The target was Rap guanine nucleotide exchange factor 1 (epac-1) from Caenorhabditis elegans.

Target sequence: CGYSVMAGKAEKILEYVLETRIDALGDDISELDVFVEDFILTHDAFMPDNTVCNFLKSYYFRTPYRATRDSITDSCTEEVRCKRRVVQFVYVWCSLLRVNFFLNPVTNSFVEELFCHVIDDRKRLGGMEDILTRIGSIR

Starting minibinder: DPFKLLRKARQYLSEGQHDRALDVLEKALSIDPDDPYVWYFMGWVYRKMGDLEKAAEHFERAVELAPDDELYLKWLARVYEELGRKEEAEKLYERARELE

Predicted starting complex, target first:
Amino acid sequence: CGYSVMAGKAEKILEYVLETRIDALGDDISELDVFVEDFILTHDAFMPDNTVCNFLKSYYFRTPYRATRDSITDSCTEEVRCKRRVVQFVYVWCSLLRVNFFLNPVTNSFVEELFCHVIDDRKRLGGMEDILTRIGSIR
Amino acid sequence: DPFKLLRKARQYLSEGQHDRALDVLEKALSIDPDDPYVWYFMGWVYRKMGDLEKAAEHFERAVELAPDDELYLKWLARVYEELGRKEEAEKLYERARELE
């Protein structure tokens, strides 16, 4: 019951991070975003790694159908944006935890899974090259 | 197992148990006293406690151990700013940008 409330709040916090903080960060992680770093360093107590990874996977596969009413191009752009946010978050996560990210079998396995998804999506979606480069650099 | 110690330290930090987080991190240092990440993490804990001088000391050690690490340079610079040492902070930010 208390954990249920915490989990719902944690998912909204992570969604906020992806849509606001990670999106604003762009390609340059050299600027300190204390909110993102605080979340990554402290989430274990309220959002276990596997819960974070499950949410990230769900977010990665979102298909934006009502975000735009214009064209197929806008729909593909929004789909790629969700994928970019997830890969960028994982890049920051790995950068902050360093070797300890890879010693954790949950996060290590997630990176491998995510890499495979990016390769598959590159076959059907334009605009995935930066995402592929970023996830490949984590490995 | 240093991984388990670091996970426990993160949990203690999130629960506000800063002294317990530091105790666990000191155990991690006894395993590898030259691990810049452990010094960096201790700096984070001291910063959360508001002890900016100790935070700087521990971030300085992380930078000493990994002098070309953009992340450690930026956190030391951030703490120097919080201490009012703006010129020193700016020099570190410049070094970090050069490593990008």

All structures and binding effects here were computed rather than measured, so experiments might show otherwise.

The first step made two changes to the binder: asparagine in place of both Arg7 and Trp75. The predicted outcome for binding was a large improvement. The starting design could not be placed reliably on the target, whereas now Asn75, on helix 5, hydrogen-bonded to target Glu37. Asn7, on helix 1, made no lasting contact, suggesting that position 75 mattered more. This became the baseline.

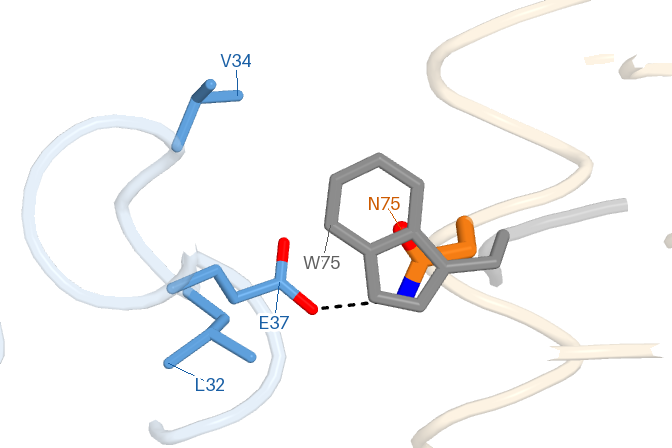
Asparagine in place of Trp75 near target Leu32, Val34 and Glu37, with the old side chain gray, the new one orange and target residues blue. The close-ups each come from a single predicted structure, whose polar contacts are dashed; the text goes by what most predictions agree on, which may be fewer bonds.

Modeled next were arginine in place of Asn7, leucine in place of Phe41 and phenylalanine in place of Asn75, which appeared to impair binding severely. Phe41, on helix 3, had rested against target Leu41, and Asn75 had bonded to target Glu37. The variant had no dependable placement, so its contacts could not single out a cause, and it was dropped.

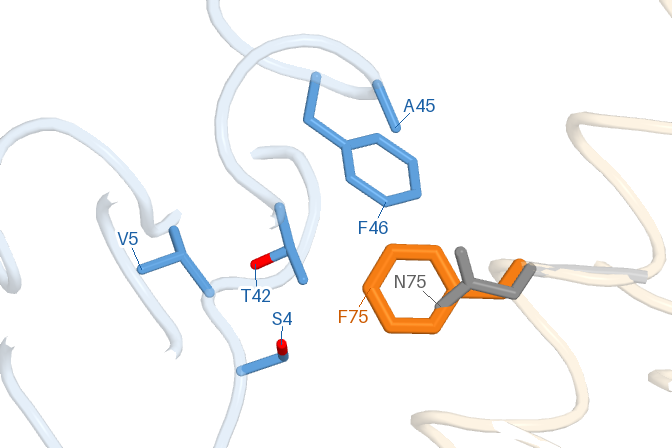
Phenylalanine in place of Asn75, with the old binder overlaid on the new pose, near target Ser4, Val5, Thr42, Ala45 and Phe46.

I'd call methionine in place of Phe41, with leucine in place of Lys74, a heavy loser for predicted binding. The binder's Phe41 had met target Leu41, and its Lys74 had lain against target Ile29 and Ser30. Without the ring and the charged side chain, no convincing complex emerged. The baseline stayed.

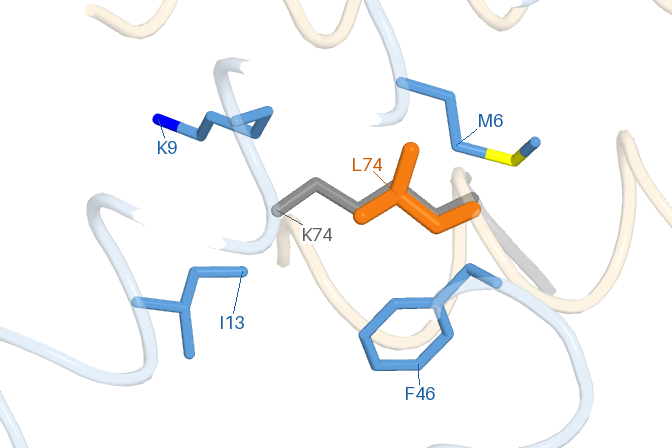
Leucine in place of Lys74, with the old binder overlaid on the new pose, near target Met6, Lys9, Ile13 and Phe46.

The next step put arginine in place of Asn7, isoleucine in place of Leu71 and phenylalanine in place of Asn75. Predicted binding was about the same, and the baseline held. Phe75 covered target Leu32, Glu37 and Leu96, while residue 71 shifted from target Leu96 to Arg98. The added packing may have offset the hydrogen bonds that Asn75 and Tyr40 had made to target Glu37. Since Arg7 and Phe75 were tolerated here, losing Phe41 was the likeliest problem in the second step.

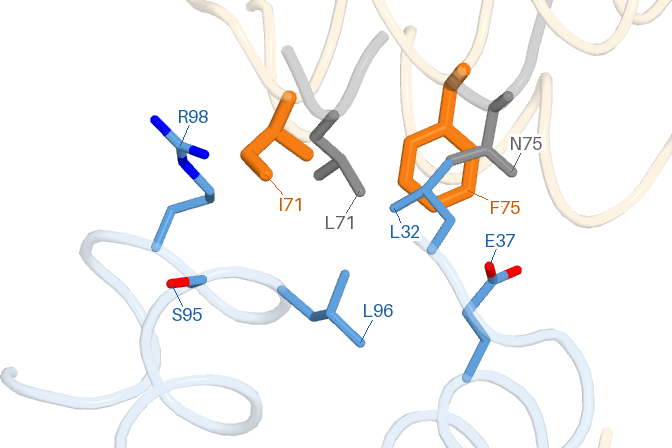
Isoleucine in place of Leu71 and phenylalanine in place of Asn75, near target Leu32, Glu37, Leu96 and Arg98.

Arginine in place of Asn7 and methionine in place of Asn75 were modeled together and appeared to enhance binding. Met75 and Lys74 both settled against target Leu32, while Arg7 only grazed target Asp44. Covering that leucine plausibly outweighed the hydrogen bonds lost. This new baseline differed from the start only at position 75, so methionine there was clearly favored over tryptophan.

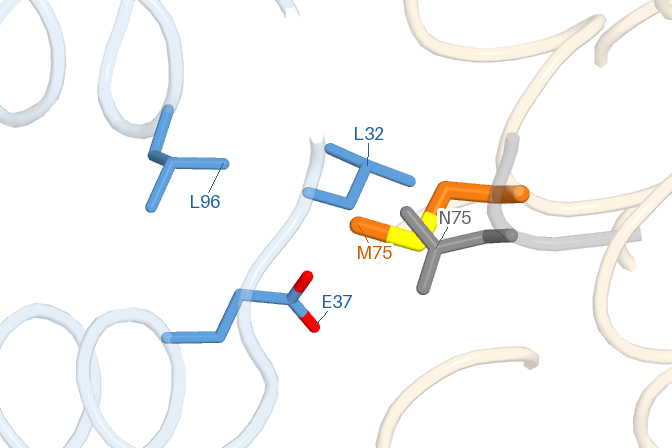
Methionine in place of Asn75, near target Leu32, Glu37 and Leu96.

I'd rate tryptophan in place of Phe41, with phenylalanine in place of Met75, a big loser for predicted binding. Trp41 reached beyond target Leu41 to Leu97, and Phe75 added contact with target Glu37 and Leu96. However, hydrogen bonds disappeared between binder Tyr37 and the target's Leu96 backbone, and between binder Trp44 and target Glu37. The bulkier ring at 41 may have displaced these helix 3 neighbors. Neither change was kept.

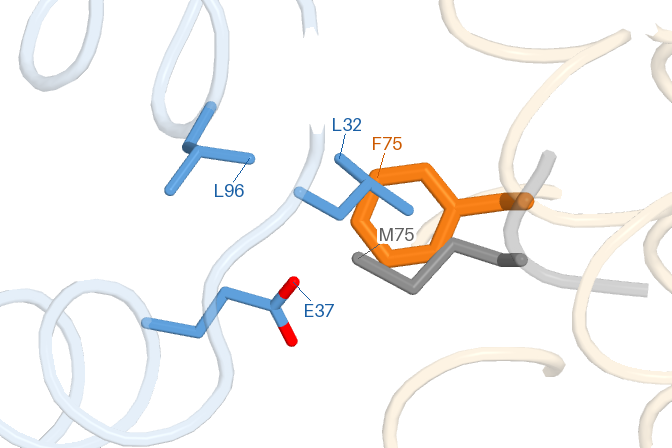
Phenylalanine in place of Met75, near target Leu32, Glu37 and Leu96.

Another step put tryptophan in place of Tyr37 and phenylalanine in place of Met75. The computed outcome was essentially no change in binding. Like tyrosine, Trp37 hydrogen-bonded to the target's Leu96 backbone and lay against its Leu97 and Arg98, consistent with both side chains being aromatic hydrogen-bond donors. Phe75 again spread wider than methionine, but the baseline stood.

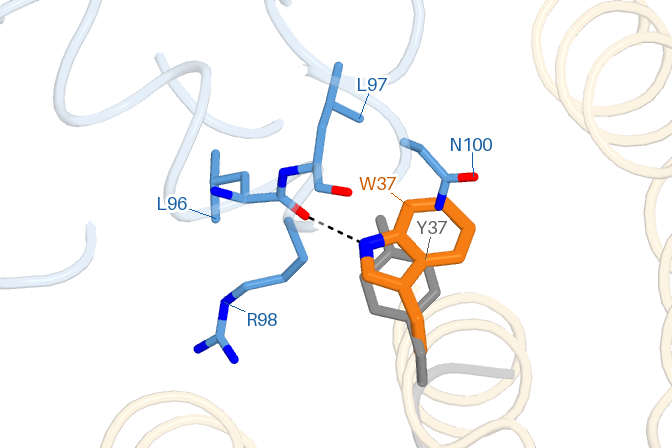
Tryptophan in place of Tyr37, near target Leu96, Leu97, Arg98 and Asn100.

Lysine in place of Arg47 was then modeled with phenylalanine in place of Met75, and the pair probably impaired predicted binding. Arg47 had only brushed target Val34, and Lys47 found no consistent partner. Phe75 made its usual contacts, but Trp44 lost its bond to target Glu37 and Lys74 left target Leu32, so any cost may have been indirect. Both changes were discarded.

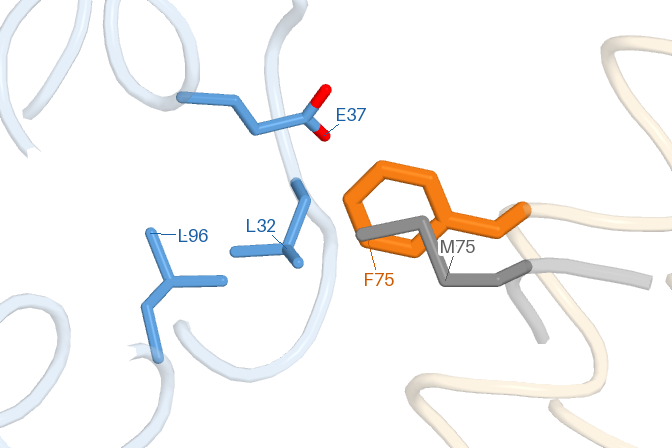
Phenylalanine in place of Met75, beside target Leu32, Glu37 and Leu96.

I'd call tryptophan in place of Tyr40, with arginine in place of Lys48, a big winner for predicted binding. Tyr40 had scarcely reached target Leu41 and Leu96, whereas the larger Trp40 pressed against both. Arg48 preserved lysine's salt bridge to target Asp38. Better coverage of the leucines seemed the likelier explanation, though the changes came together, and both entered the baseline.

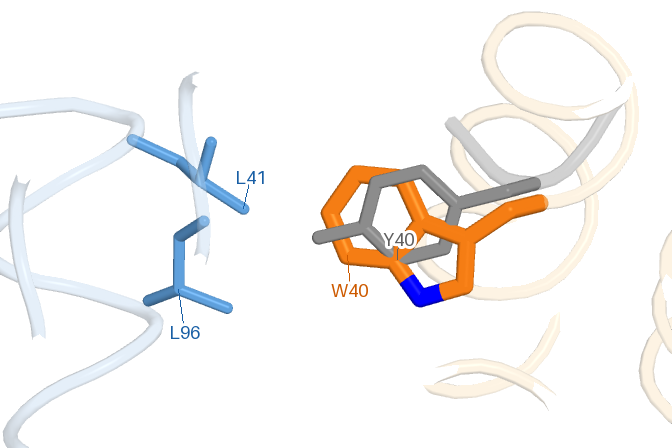
Tryptophan in place of Tyr40, near target Leu41 and Leu96.

The binder next received tryptophan in place of Leu6 and phenylalanine in place of Met75. The outcome was an improvement in predicted binding, and both were kept. Leu6 had skimmed target Asn100, while Trp6 lay against it and target Leu97. Along the same helix, Phe3 gained target Asn104, and Ser14 met target Ala45 and bonded to the Thr42 backbone. Phe75 added target Leu96, although Leu71 and Trp40 gave up some packing. Phe75 had not accompanied a gain before, so closer engagement of helix 1 may have made the difference.

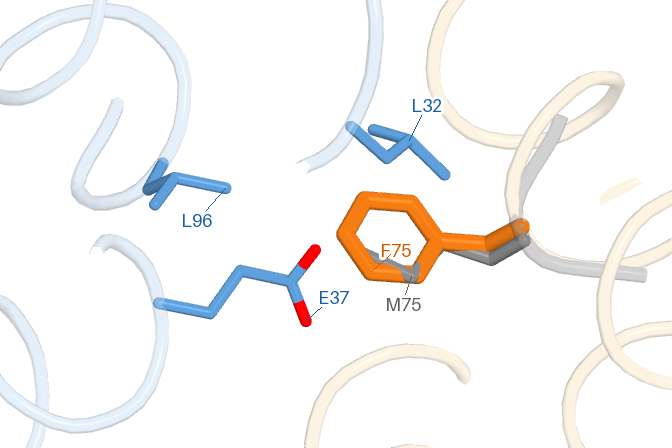
Phenylalanine in place of Met75, with target Leu32, Glu37 and Leu96.

Modeled alone, lysine in place of Arg48 appeared to leave binding unaffected. Either positive side chain formed the salt bridge to target Asp38, which supported Trp40 as the source of the earlier large gain. The baseline retained arginine.

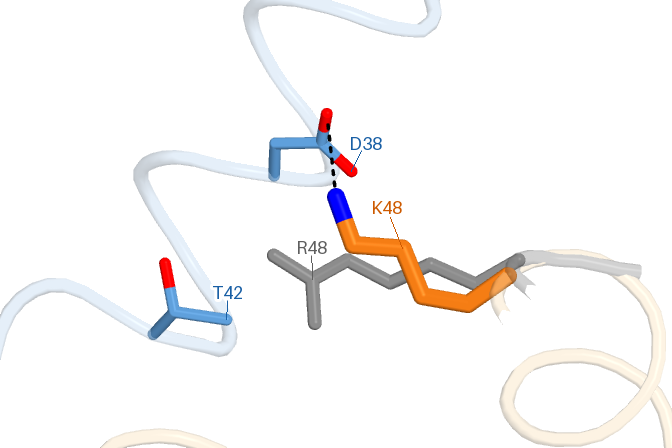
Lysine in place of Arg48, near target Asp38 and Thr42.

I'd judge valine in place of Phe41 a loser for predicted binding. Valine was apparently too short to reach target Leu41 as the ring had, and neighboring Trp44 lost its bond to target Glu37 and its contact with Asp38. New helix 1 contacts, including a salt bridge from Arg7 to target Asp49, did not compensate. Phe41 stayed.

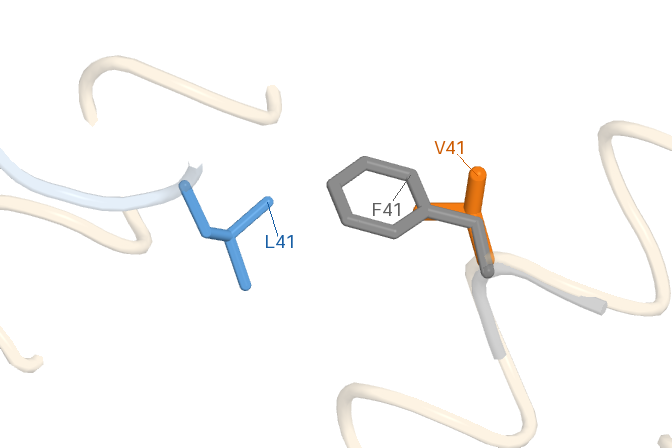
Valine in place of Phe41, near target Leu41.

A single change followed: glutamine in place of Arg48. The outcome was a steep decline in predicted binding. Neutral glutamine could not reproduce the salt bridge to target Asp38, and the binder's position became uncertain. With lysine tolerated, positive charge looked like the requirement. The baseline was unchanged.

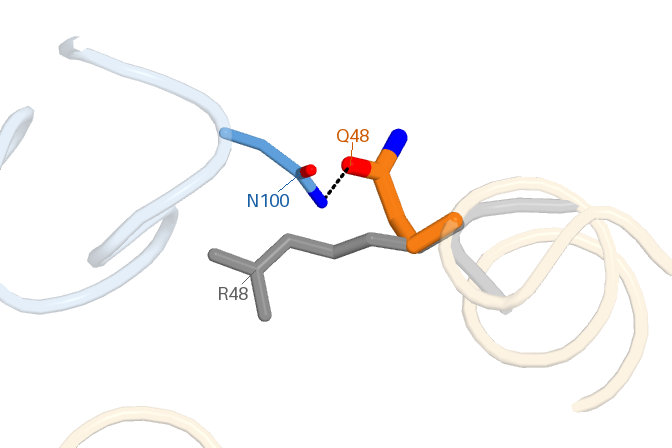
Glutamine in place of Arg48, with the old binder overlaid on the new pose, near target Asn100.

Leucine in place of Trp6 and tyrosine in place of Trp44 were modeled together and appeared to impair binding. Tyr44 still lay against target Glu37 and Leu41, but hydrogen-bonded to Asp38 instead of Glu37. Leu6 fell short of target Leu97, and the contacts recently gained by Phe3 and Ser14 vanished. Either change could have been responsible, and neither was kept.

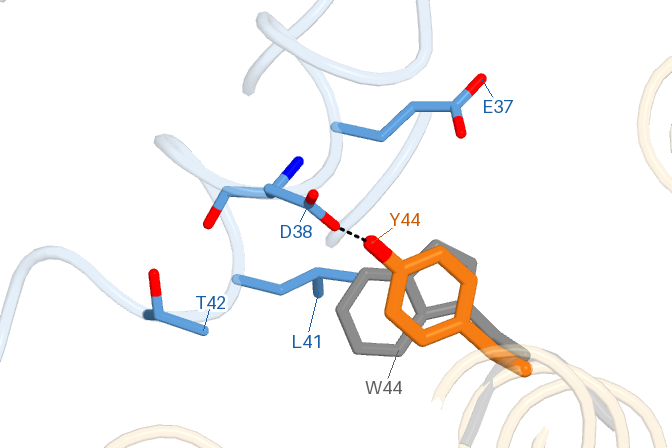
Tyrosine in place of Trp44, near target Glu37, Asp38, Leu41 and Thr42.

I'd call leucine in place of Trp6, tryptophan in place of Tyr37 and lysine in place of Arg48, taken together, a slight loser for predicted binding. Positions 37 and 48 kept their interactions. Leu6 again lost target Leu97, Phe3 left target Asn104, and Ser14 lost its bond to target Thr42, which pointed to position 6 as the probable cost. The baseline remained.

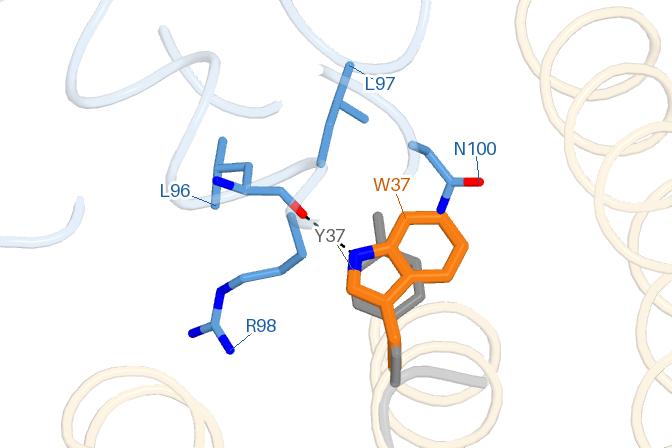
Tryptophan in place of Tyr37, beside target Leu96, Leu97, Arg98 and Asn100.

The best design overall differed from the start by Trp6, Trp40, Arg48 and Phe75, and was predicted to bind far better.

Final sequence: DPFKLWRKARQYLSEGQHDRALDVLEKALSIDPDDPYVWWFMGWVYRRMGDLEKAAEHFERAVELAPDDELYLKFLARVYEELGRKEEAEKLYERARELE

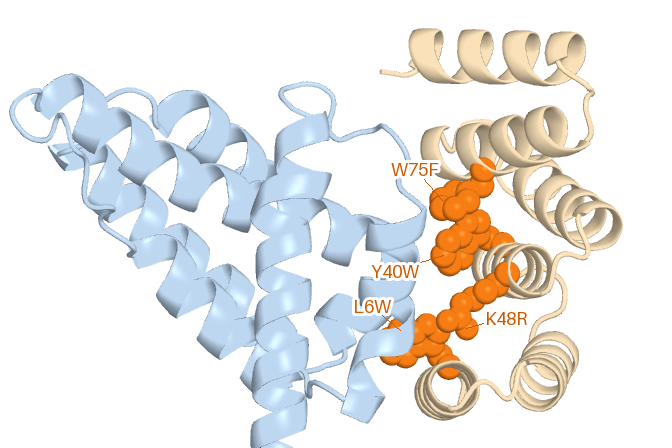
The whole final complex, with the target pale blue, the binder pale orange and side chains that differ from the start as orange spheres.

The predictions favored an aromatic binder face over target Leu41, Leu96 and Leu97, bordered by complementary charges. Helix 3 carried the center, with tryptophan at 40, phenylalanine at 41, tryptophan at 44 bonding to target Glu37, and tyrosine or tryptophan at 37 bonding to the target's Leu96 backbone. Position 48 needed arginine or lysine opposite target Asp38.

On one flank, the models preferred methionine or phenylalanine at 75 against target Leu32, with Lys74 bonding to target Ser30. The best design also paired Arg78 with target Glu37 and Asp69 with target Arg98, though neither binder residue was varied. On the other flank, tryptophan at 6 went with a better seated helix 1. The predictions argued against removing the charge at 48, keeping tryptophan at 75, or replacing Phe41, since every design with a smaller, more flexible or larger residue there fared worse.